# Designing a nanobody against a bacterial (S)-ureidoglycine aminohydrolase cupin domain-containing protein

Target sequence: MNISSIIPIGREGRTAFVPPLDSYQILSDSWIEQEFHSLRTRSSQVTVGYWTGEPGRVRIEPWPYTEVCVIKAGRVAVVDSDGRQREFGPGDSFIVPKGFVGEWVTLEPAAKVFIAVE

Starting nanobody, numbered sequentially along the chain: QVQLVESGGGLVQAGGSLRLSCAASGSVSSKDVMGWYRQAPGKQRELVAAINGVGIAIYADSVKGRFTISRDNAKNTVYLQMNSLKPGDTAVYYCNLQQRVGAGFEPYWGQGTQVTVSS

Predicted starting complex, target first:
Amino acid sequence: MNISSIIPIGREGRTAFVPPLDSYQILSDSWIEQEFHSLRTRSSQVTVGYWTGEPGRVRIEPWPYTEVCVIKAGRVAVVDSDGRQREFGPGDSFIVPKGFVGEWVTLEPAAKVFIAVE
Amino acid sequence: QVQLVESGGGLVQAGGSLRLSCAASGSVSSKDVMGWYRQAPGKQRELVAAINGVGIAIYADSVKGRFTISRDNAKNTVYLQMNSLKPGDTAVYYCNLQQRVGAGFEPYWGQGTQVTVSS
């Protein structure tokens, strides 16, 4: 096994996919996002990829998997059911645990590396 | 399982229009994302347009303002209206459906329909 087995995480050279709206409630006038997958295990227990989004807000009830997020560009916020929020910008990383009920807010055009774990 | 049946491809002169259709059958849901991708010889398959179950669409920059995606949930059918076609739009166009599986998606693909734009 050599250097060609190293898999970069990013959008370059990858097909863009639009995520299905399983548990999303769109709260803004629009909701635009794309994913670029670097790794997807059999049965999709783990997905590793790059995400881009435009400003918008969705309620997710609940997060269907645990998601590690590393913000690469722009700003986002996560809002809990009590209305408390945390904002994240470039260089920040955080985990949204499976079962979390709340909102994802894309505050400006944003990008993240993500790891989704069932 | 999901089956996708495309129609509407063909040969058209630059500046012309075509309308693609894709009917989905099998284990489909209004929550699934449907869309169109295209692939020219020697190039990677690229997203052209996608539409979710509530009608929110996304477009590649190269087709914005010329192409319109629409969806009929009752028929599980997605359409792509292609106007002001250019020779650079020549490709095989593939219908796509995305279903959530675990922490990812399962993509389904049609067989493809050729679109050829003559100069």

All structures here are models, and each gain, loss or tie in binding was computed rather than measured.

## 1. G102I

G102I made the nanobody a much poorer predicted binder. The CDR3 glycine had only brushed the target's S43, S44, Y65 and E118. Isoleucine lay against E118, but the neighboring binder residue A103 lost its backbone hydrogen bond with target S44 and its contact with V117. A branched, nonpolar side chain probably suits this polar spot badly and displaces the loop.

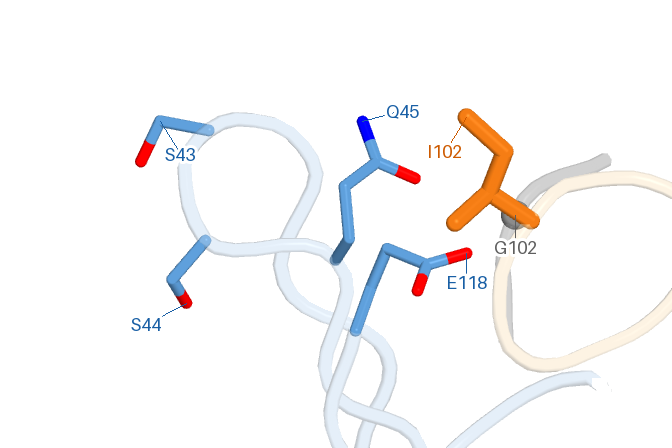
G102I, with the old residue in gray, the new one in orange, and target residues S43, S44, Q45 and E118 in blue. Throughout, dashed lines are the polar contacts of just the one model drawn; the text follows the consensus of the predictions, so the two can differ.

## 2. I58M/R100L

Predicted binding fell sharply with I58M/R100L. In the parent sequence, I58 in CDR2 rested on target I32 and Q34, while R100 in CDR3 formed a salt bridge with target D22 and a hydrogen bond to the P20 backbone. Leucine can make neither bond with its side chain, but the variant could not be docked reliably, leaving each mutation's role unclear.

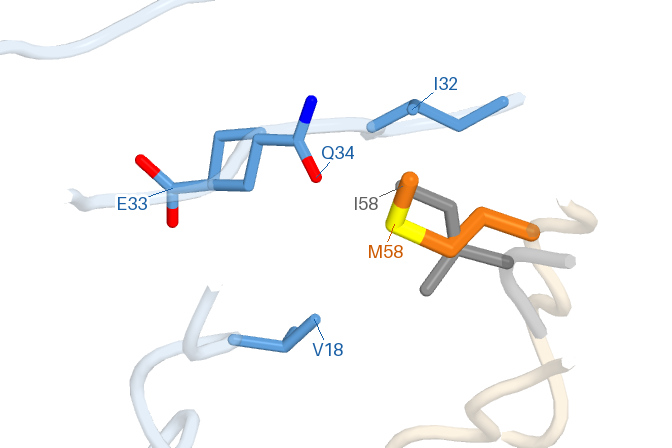
I58M beside target V18, I32, E33 and Q34.

## 3. G53N

G53N left predicted binding essentially unchanged. This CDR2 glycine had no consistent contact with the target, and asparagine only grazed target L21, apparently too far out to matter. The parent sequence was kept.

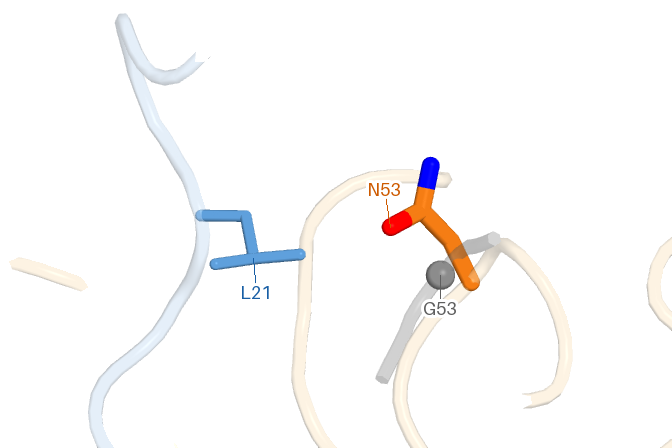
G53N near target L21.

## 4. G104L/P107L

The calculation strongly disfavored G104L/P107L, both in CDR3. G104 had lightly touched target S44 and T47, and its replacement leaned on Q45. L107 kept the proline's contact with target F17.

Elsewhere, the binder's A103 traded its backbone hydrogen bond with target S44 for one to E118, R100 lost its bond to target P20, and F105 came off target F17. Glycine and proline both have unusual backbone preferences, so replacing them may have reshaped the loop.

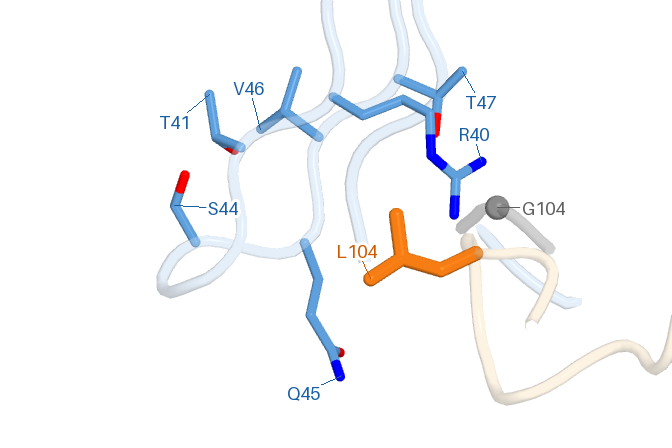
G104L among target R40, S44, Q45 and T47.

## 5. V33I/E106D

V33I/E106D was expected to be a far weaker binder. V33 in CDR1 had sat against target V18 and P20, whereas E106 in CDR3 had no steady partner. Isoleucine might crowd the valine's site, but no trustworthy model of the complex emerged to show this.

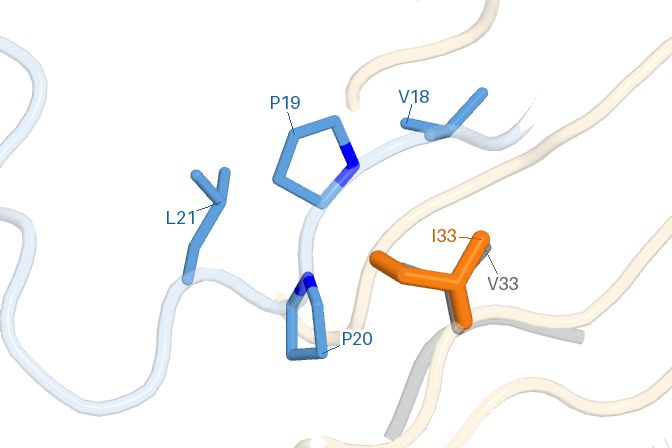
V33I next to target V18, P19, P20 and L21.

## 6. A103G

A103G reduced predicted binding. The alanine had nestled against target Y65, A116, V117 and E118, while its backbone hydrogen-bonded to S44 and T47. Glycine made only a backbone bond to E118, and the binder's F105 also lost touch with target F17. The methyl group seems to fill a small hollow and hold the backbone in position for bonding.

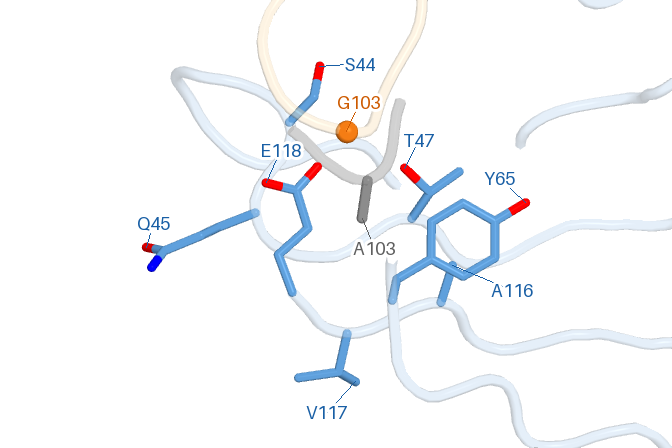
A103G with target S44, T47, Y65, A116, V117 and E118.

## 7. I56Y/A103G

I56Y/A103G was a much poorer predicted binder than the parent sequence, and its placement on the target was uncertain. I56 in CDR2 had contacted target I26 and S30. Since A103G alone cost less, the tyrosine probably added to the damage, perhaps through its bulk.

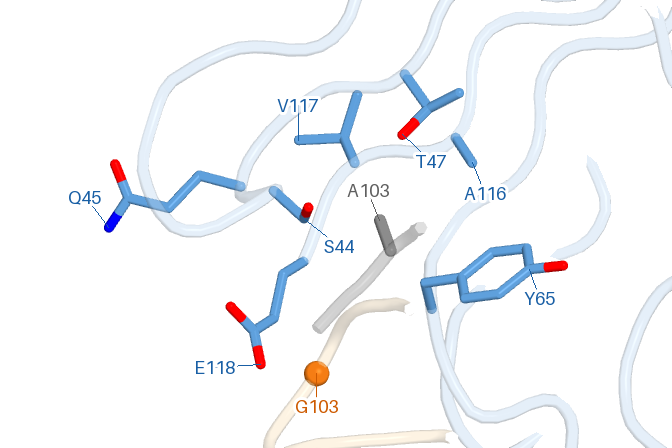
A103G, with the variant laid onto the earlier design's pose, near target S44, T47, Y65 and A116.

## 8. Q99L/G102L

With Q99L/G102L, predicted binding dropped steeply. Both CDR3 residues had made only glancing contact, Q99 with target P20 and G102 around target S44 and E118. The variant gave no dependable structure to inspect, although the result echoes G102I in putting a nonpolar side chain at a polar site.

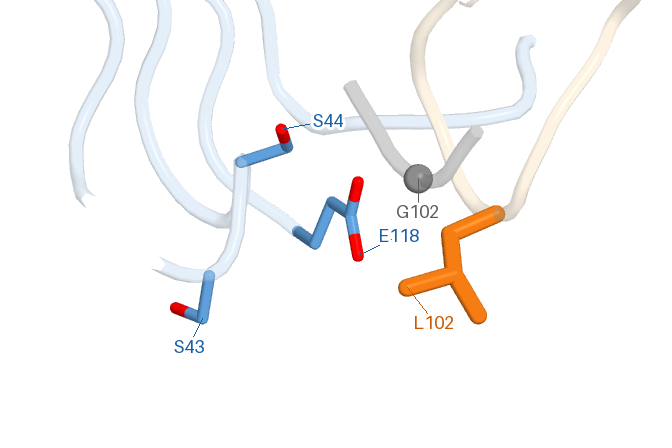
G102L near target S43, S44 and E118.

## 9. I58V/F105I

I58V/F105I improved predicted binding and became the parent sequence. Valine kept the contact with target I32 and gave up Q34. At 105, isoleucine retained the phenylalanine's contacts with target P19, P20 and H37, but lost F17 and a backbone hydrogen bond to R40.

Nearby, the binder's E106 gained a salt bridge with target R40, Q98 bonded to the backbone of target V18, and V101 settled against target S44. In exchange, binder Q44 and R100 lost their bonds to the backbone of target G13 and P20, respectively, and W109 left target F17. Smaller side chains may have let CDR3 seat differently, though neither mutation was tested alone.

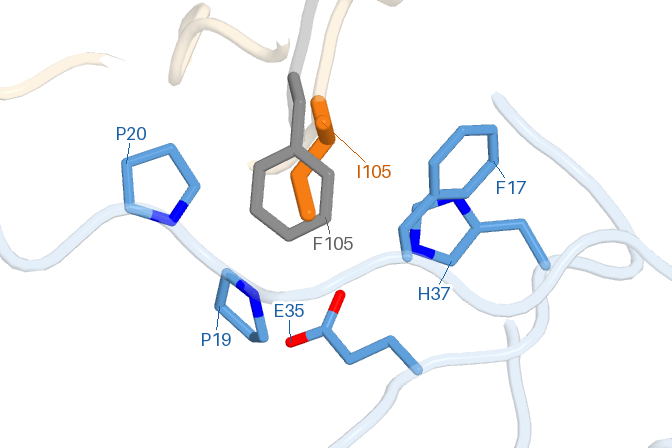
F105I among target F17, P19, P20, E35 and H37.

## 10. I105Y/E106K

I105Y/E106K was heavily disfavored by the calculation. Tyrosine still met target P19 and P20 and restored the backbone bond to R40, but lost H37. Lysine found no stable partner, so the salt bridge to target R40 disappeared, as did the bond from binder Q98 to target V18. Putting a positive charge near an arginine is a plausible cause, though the larger ring may have contributed.

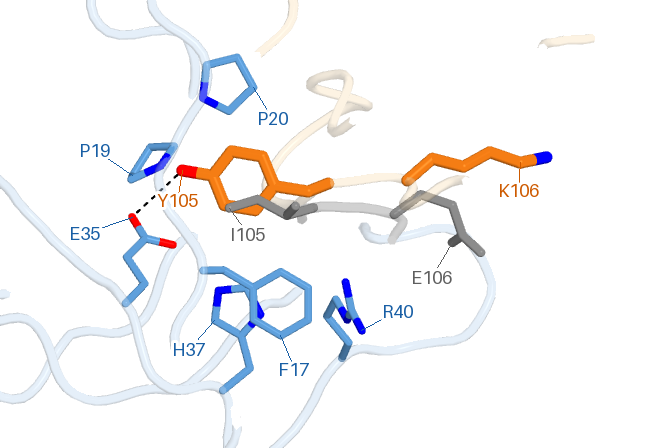
I105Y/E106K with target P19, P20, H37 and R40.

## 11. V58D/G102R

V58D/G102R was a better predicted binder, and both mutations were carried forward. Aspartate stayed against target I32 and added a hydrogen bond to Q34. Where glycine had hardly reached the target, R102 lay along S44, Q45 and E118, hydrogen-bonding to the S43 backbone and forming a salt bridge with E118. The binder's W109 regained target F17, while L47 and A103 lost contact with target A16 and V117, respectively.

Position 102 evidently had room for a large residue, and arginine could satisfy polar groups that isoleucine and leucine could not. Its share of the gain cannot be separated from the aspartate's.

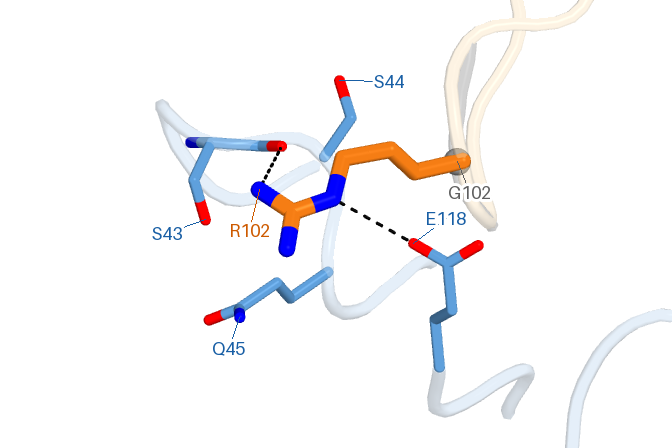
G102R alongside target S43, S44, Q45 and E118.

## 12. V33Y/E106Q

Predicted binding was greatly reduced by V33Y/E106Q, and the complex could not be modelled with confidence. Tyrosine may be too large for the valine's place against target V18 and P20, while glutamine lacks the charge that paired E106 with target R40. Either could account for the loss.

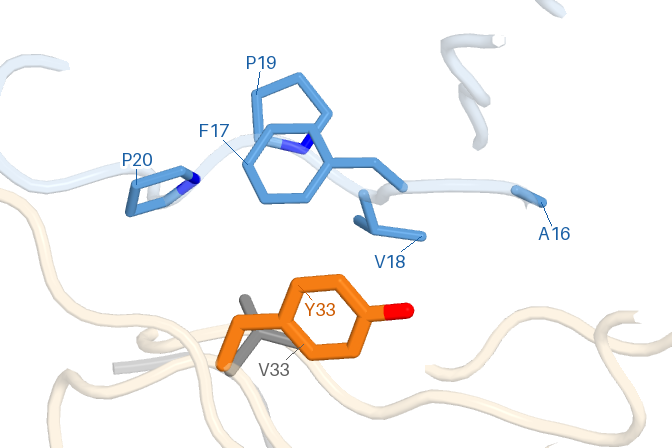
V33Y beside target F17, V18, P19 and P20.

## 13. N96G/R100P

N96G/R100P was expected to bind far more weakly. In the parent's CDR3, N96 had skimmed target F17 and R100 had rested on target P20. Glycine loosens a backbone and proline restricts it, so the loop may have changed shape, but no reliable binding arrangement was found.

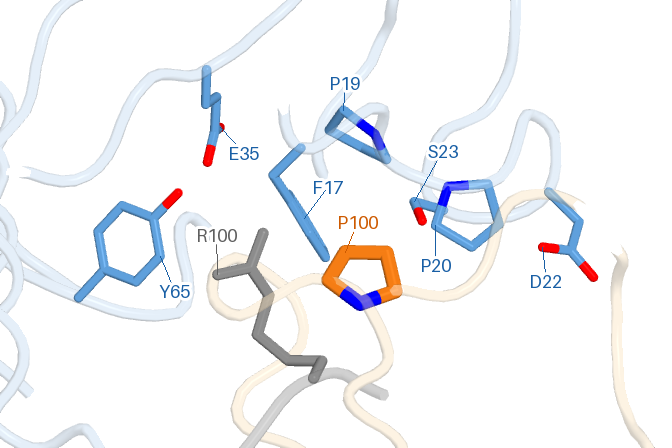
R100P near target F17, P20, D22 and E35.

## 14. D58N

The calculation favored D58N, which became the new parent sequence. Asparagine kept the contact with target I32, added V18, and exchanged the hydrogen bond to Q34 for one to the E33 backbone. It is about the size of aspartate but is neutral and can donate hydrogen bonds. That probably suits a site with both nonpolar and acidic neighbors.

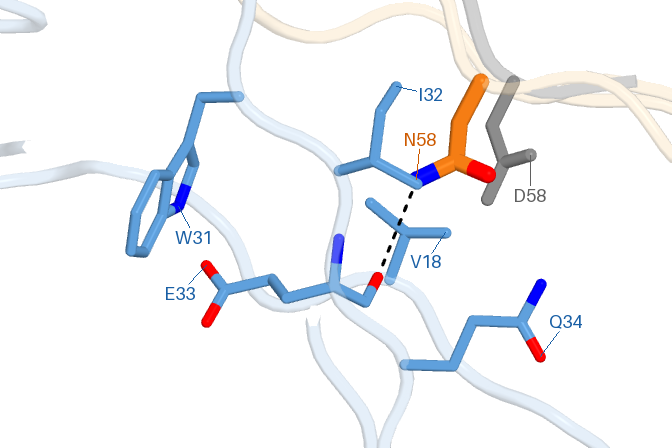
D58N with target V18, I32, E33 and Q34.

## 15. N58L/A103P

N58L/A103P gave a far poorer predicted binder. Leucine touched target I32 and Q34 but gave up V18 and the bond to E33. Proline contacted a broader patch than alanine, including target Q45, V46 and E118, yet made neither backbone bond, to S44 or to T47. The binder's V101 and R102 also pulled away from target S44, and R102 lost its bond to S43. Proline has no backbone NH, and the extra surface contact apparently could not make up for the lost bonds.

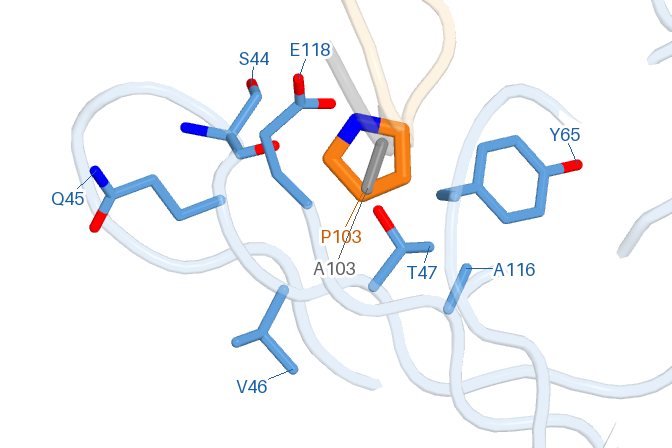
A103P among target S44, Q45, V46, T47, Y65 and A116.

## 16. A57Q

Predicted binding held about level with A57Q, and the mutation was not kept. Alanine and glutamine at this CDR2 position both made only marginal contact with target I32. The binder's N58 lost its bond to the target E33 backbone at no clear cost, suggesting that this bond was not the whole benefit of D58N.

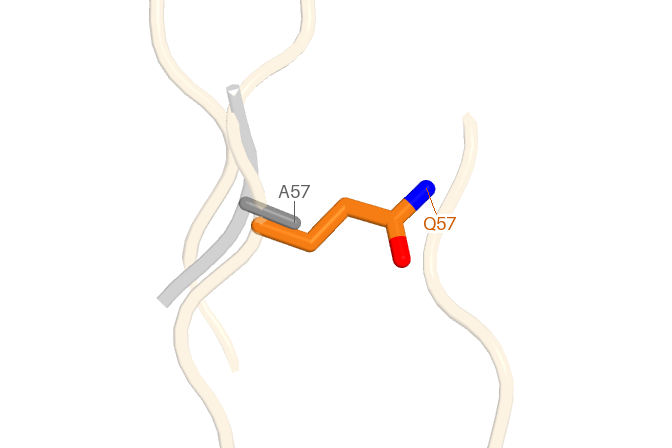
A57Q, with no target residue close enough to be drawn.

## 17. V101Q/R102L

V101Q/R102L lowered predicted binding by a wide margin. Glutamine gave up the valine's contact with target S44 and made a backbone hydrogen bond to R40. Leucine still touched target E118, but without the arginine's salt bridge or its bond to S43. The binder's A103 shifted toward E118 and lost its bonds to target S44 and T47, and a new salt bridge from binder R100 to target E35 did not compensate. The slip at A103 resembles that seen with G102I, making the leucine a likely contributor.

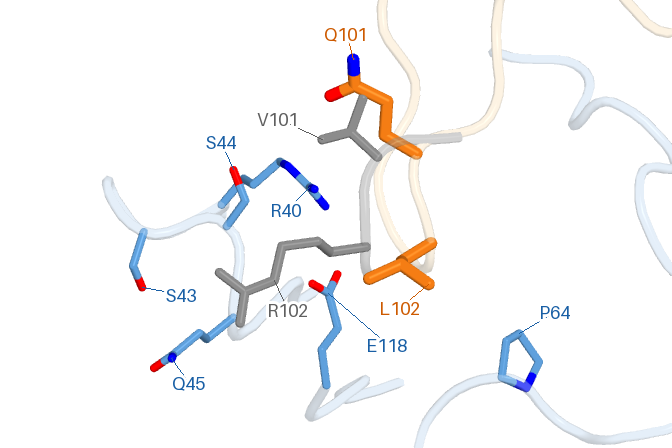
V101Q/R102L with target R40, S43, S44, Q45 and E118.

## What the target wants from a binder

The best design was variant 14, carrying I58N/G102R/F105I relative to the start. It was a much better predicted binder than the starting nanobody, with a confidently modelled interface.

Final sequence: QVQLVESGGGLVQAGGSLRLSCAASGSVSSKDVMGWYRQAPGKQRELVAAINGVGIANYADSVKGRFTISRDNAKNTVYLQMNSLKPGDTAVYYCNLQQRVRAGIEPYWGQGTQVTVSS

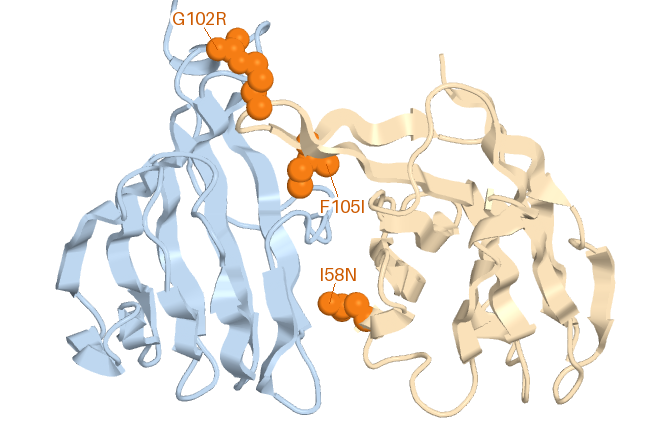
The final complex, with the target in pale blue, the binder in pale orange and the side chains that differ from the start as orange spheres.

The predictions favor a CDR3 anchored by A103, whose methyl group fits against target Y65 and A116 while its backbone bonds to S44 and T47. Around it, they favor arginine at 102 to pair with target E118, a compact nonpolar isoleucine at 105 against P19, P20 and H37, and glutamate at 106 facing R40. Support for these three comes largely from paired mutations.

At binder position 58, the preferred residue was small, neutral, hydrogen-bonding asparagine, beside target V18, I32 and E33. Modest nonpolar side chains covered other nonpolar parts of the target, with V33 on V18 and P20, I56 on I26, and P107 on F17. Binder Y37 and Q98 added hydrogen bonds to the target backbone at A16 and V18, while positions 53 and 57 tolerated a change without benefit.

The calculations argue against isoleucine or leucine at 102 and glycine or proline at 103. Variants that enlarged 33 or 56, or replaced R100, E106 or the G104/P107 pair, also fared badly, though always as double mutants. Above all, wherever the model showed A103 losing its backbone bond to target S44, predicted binding fell.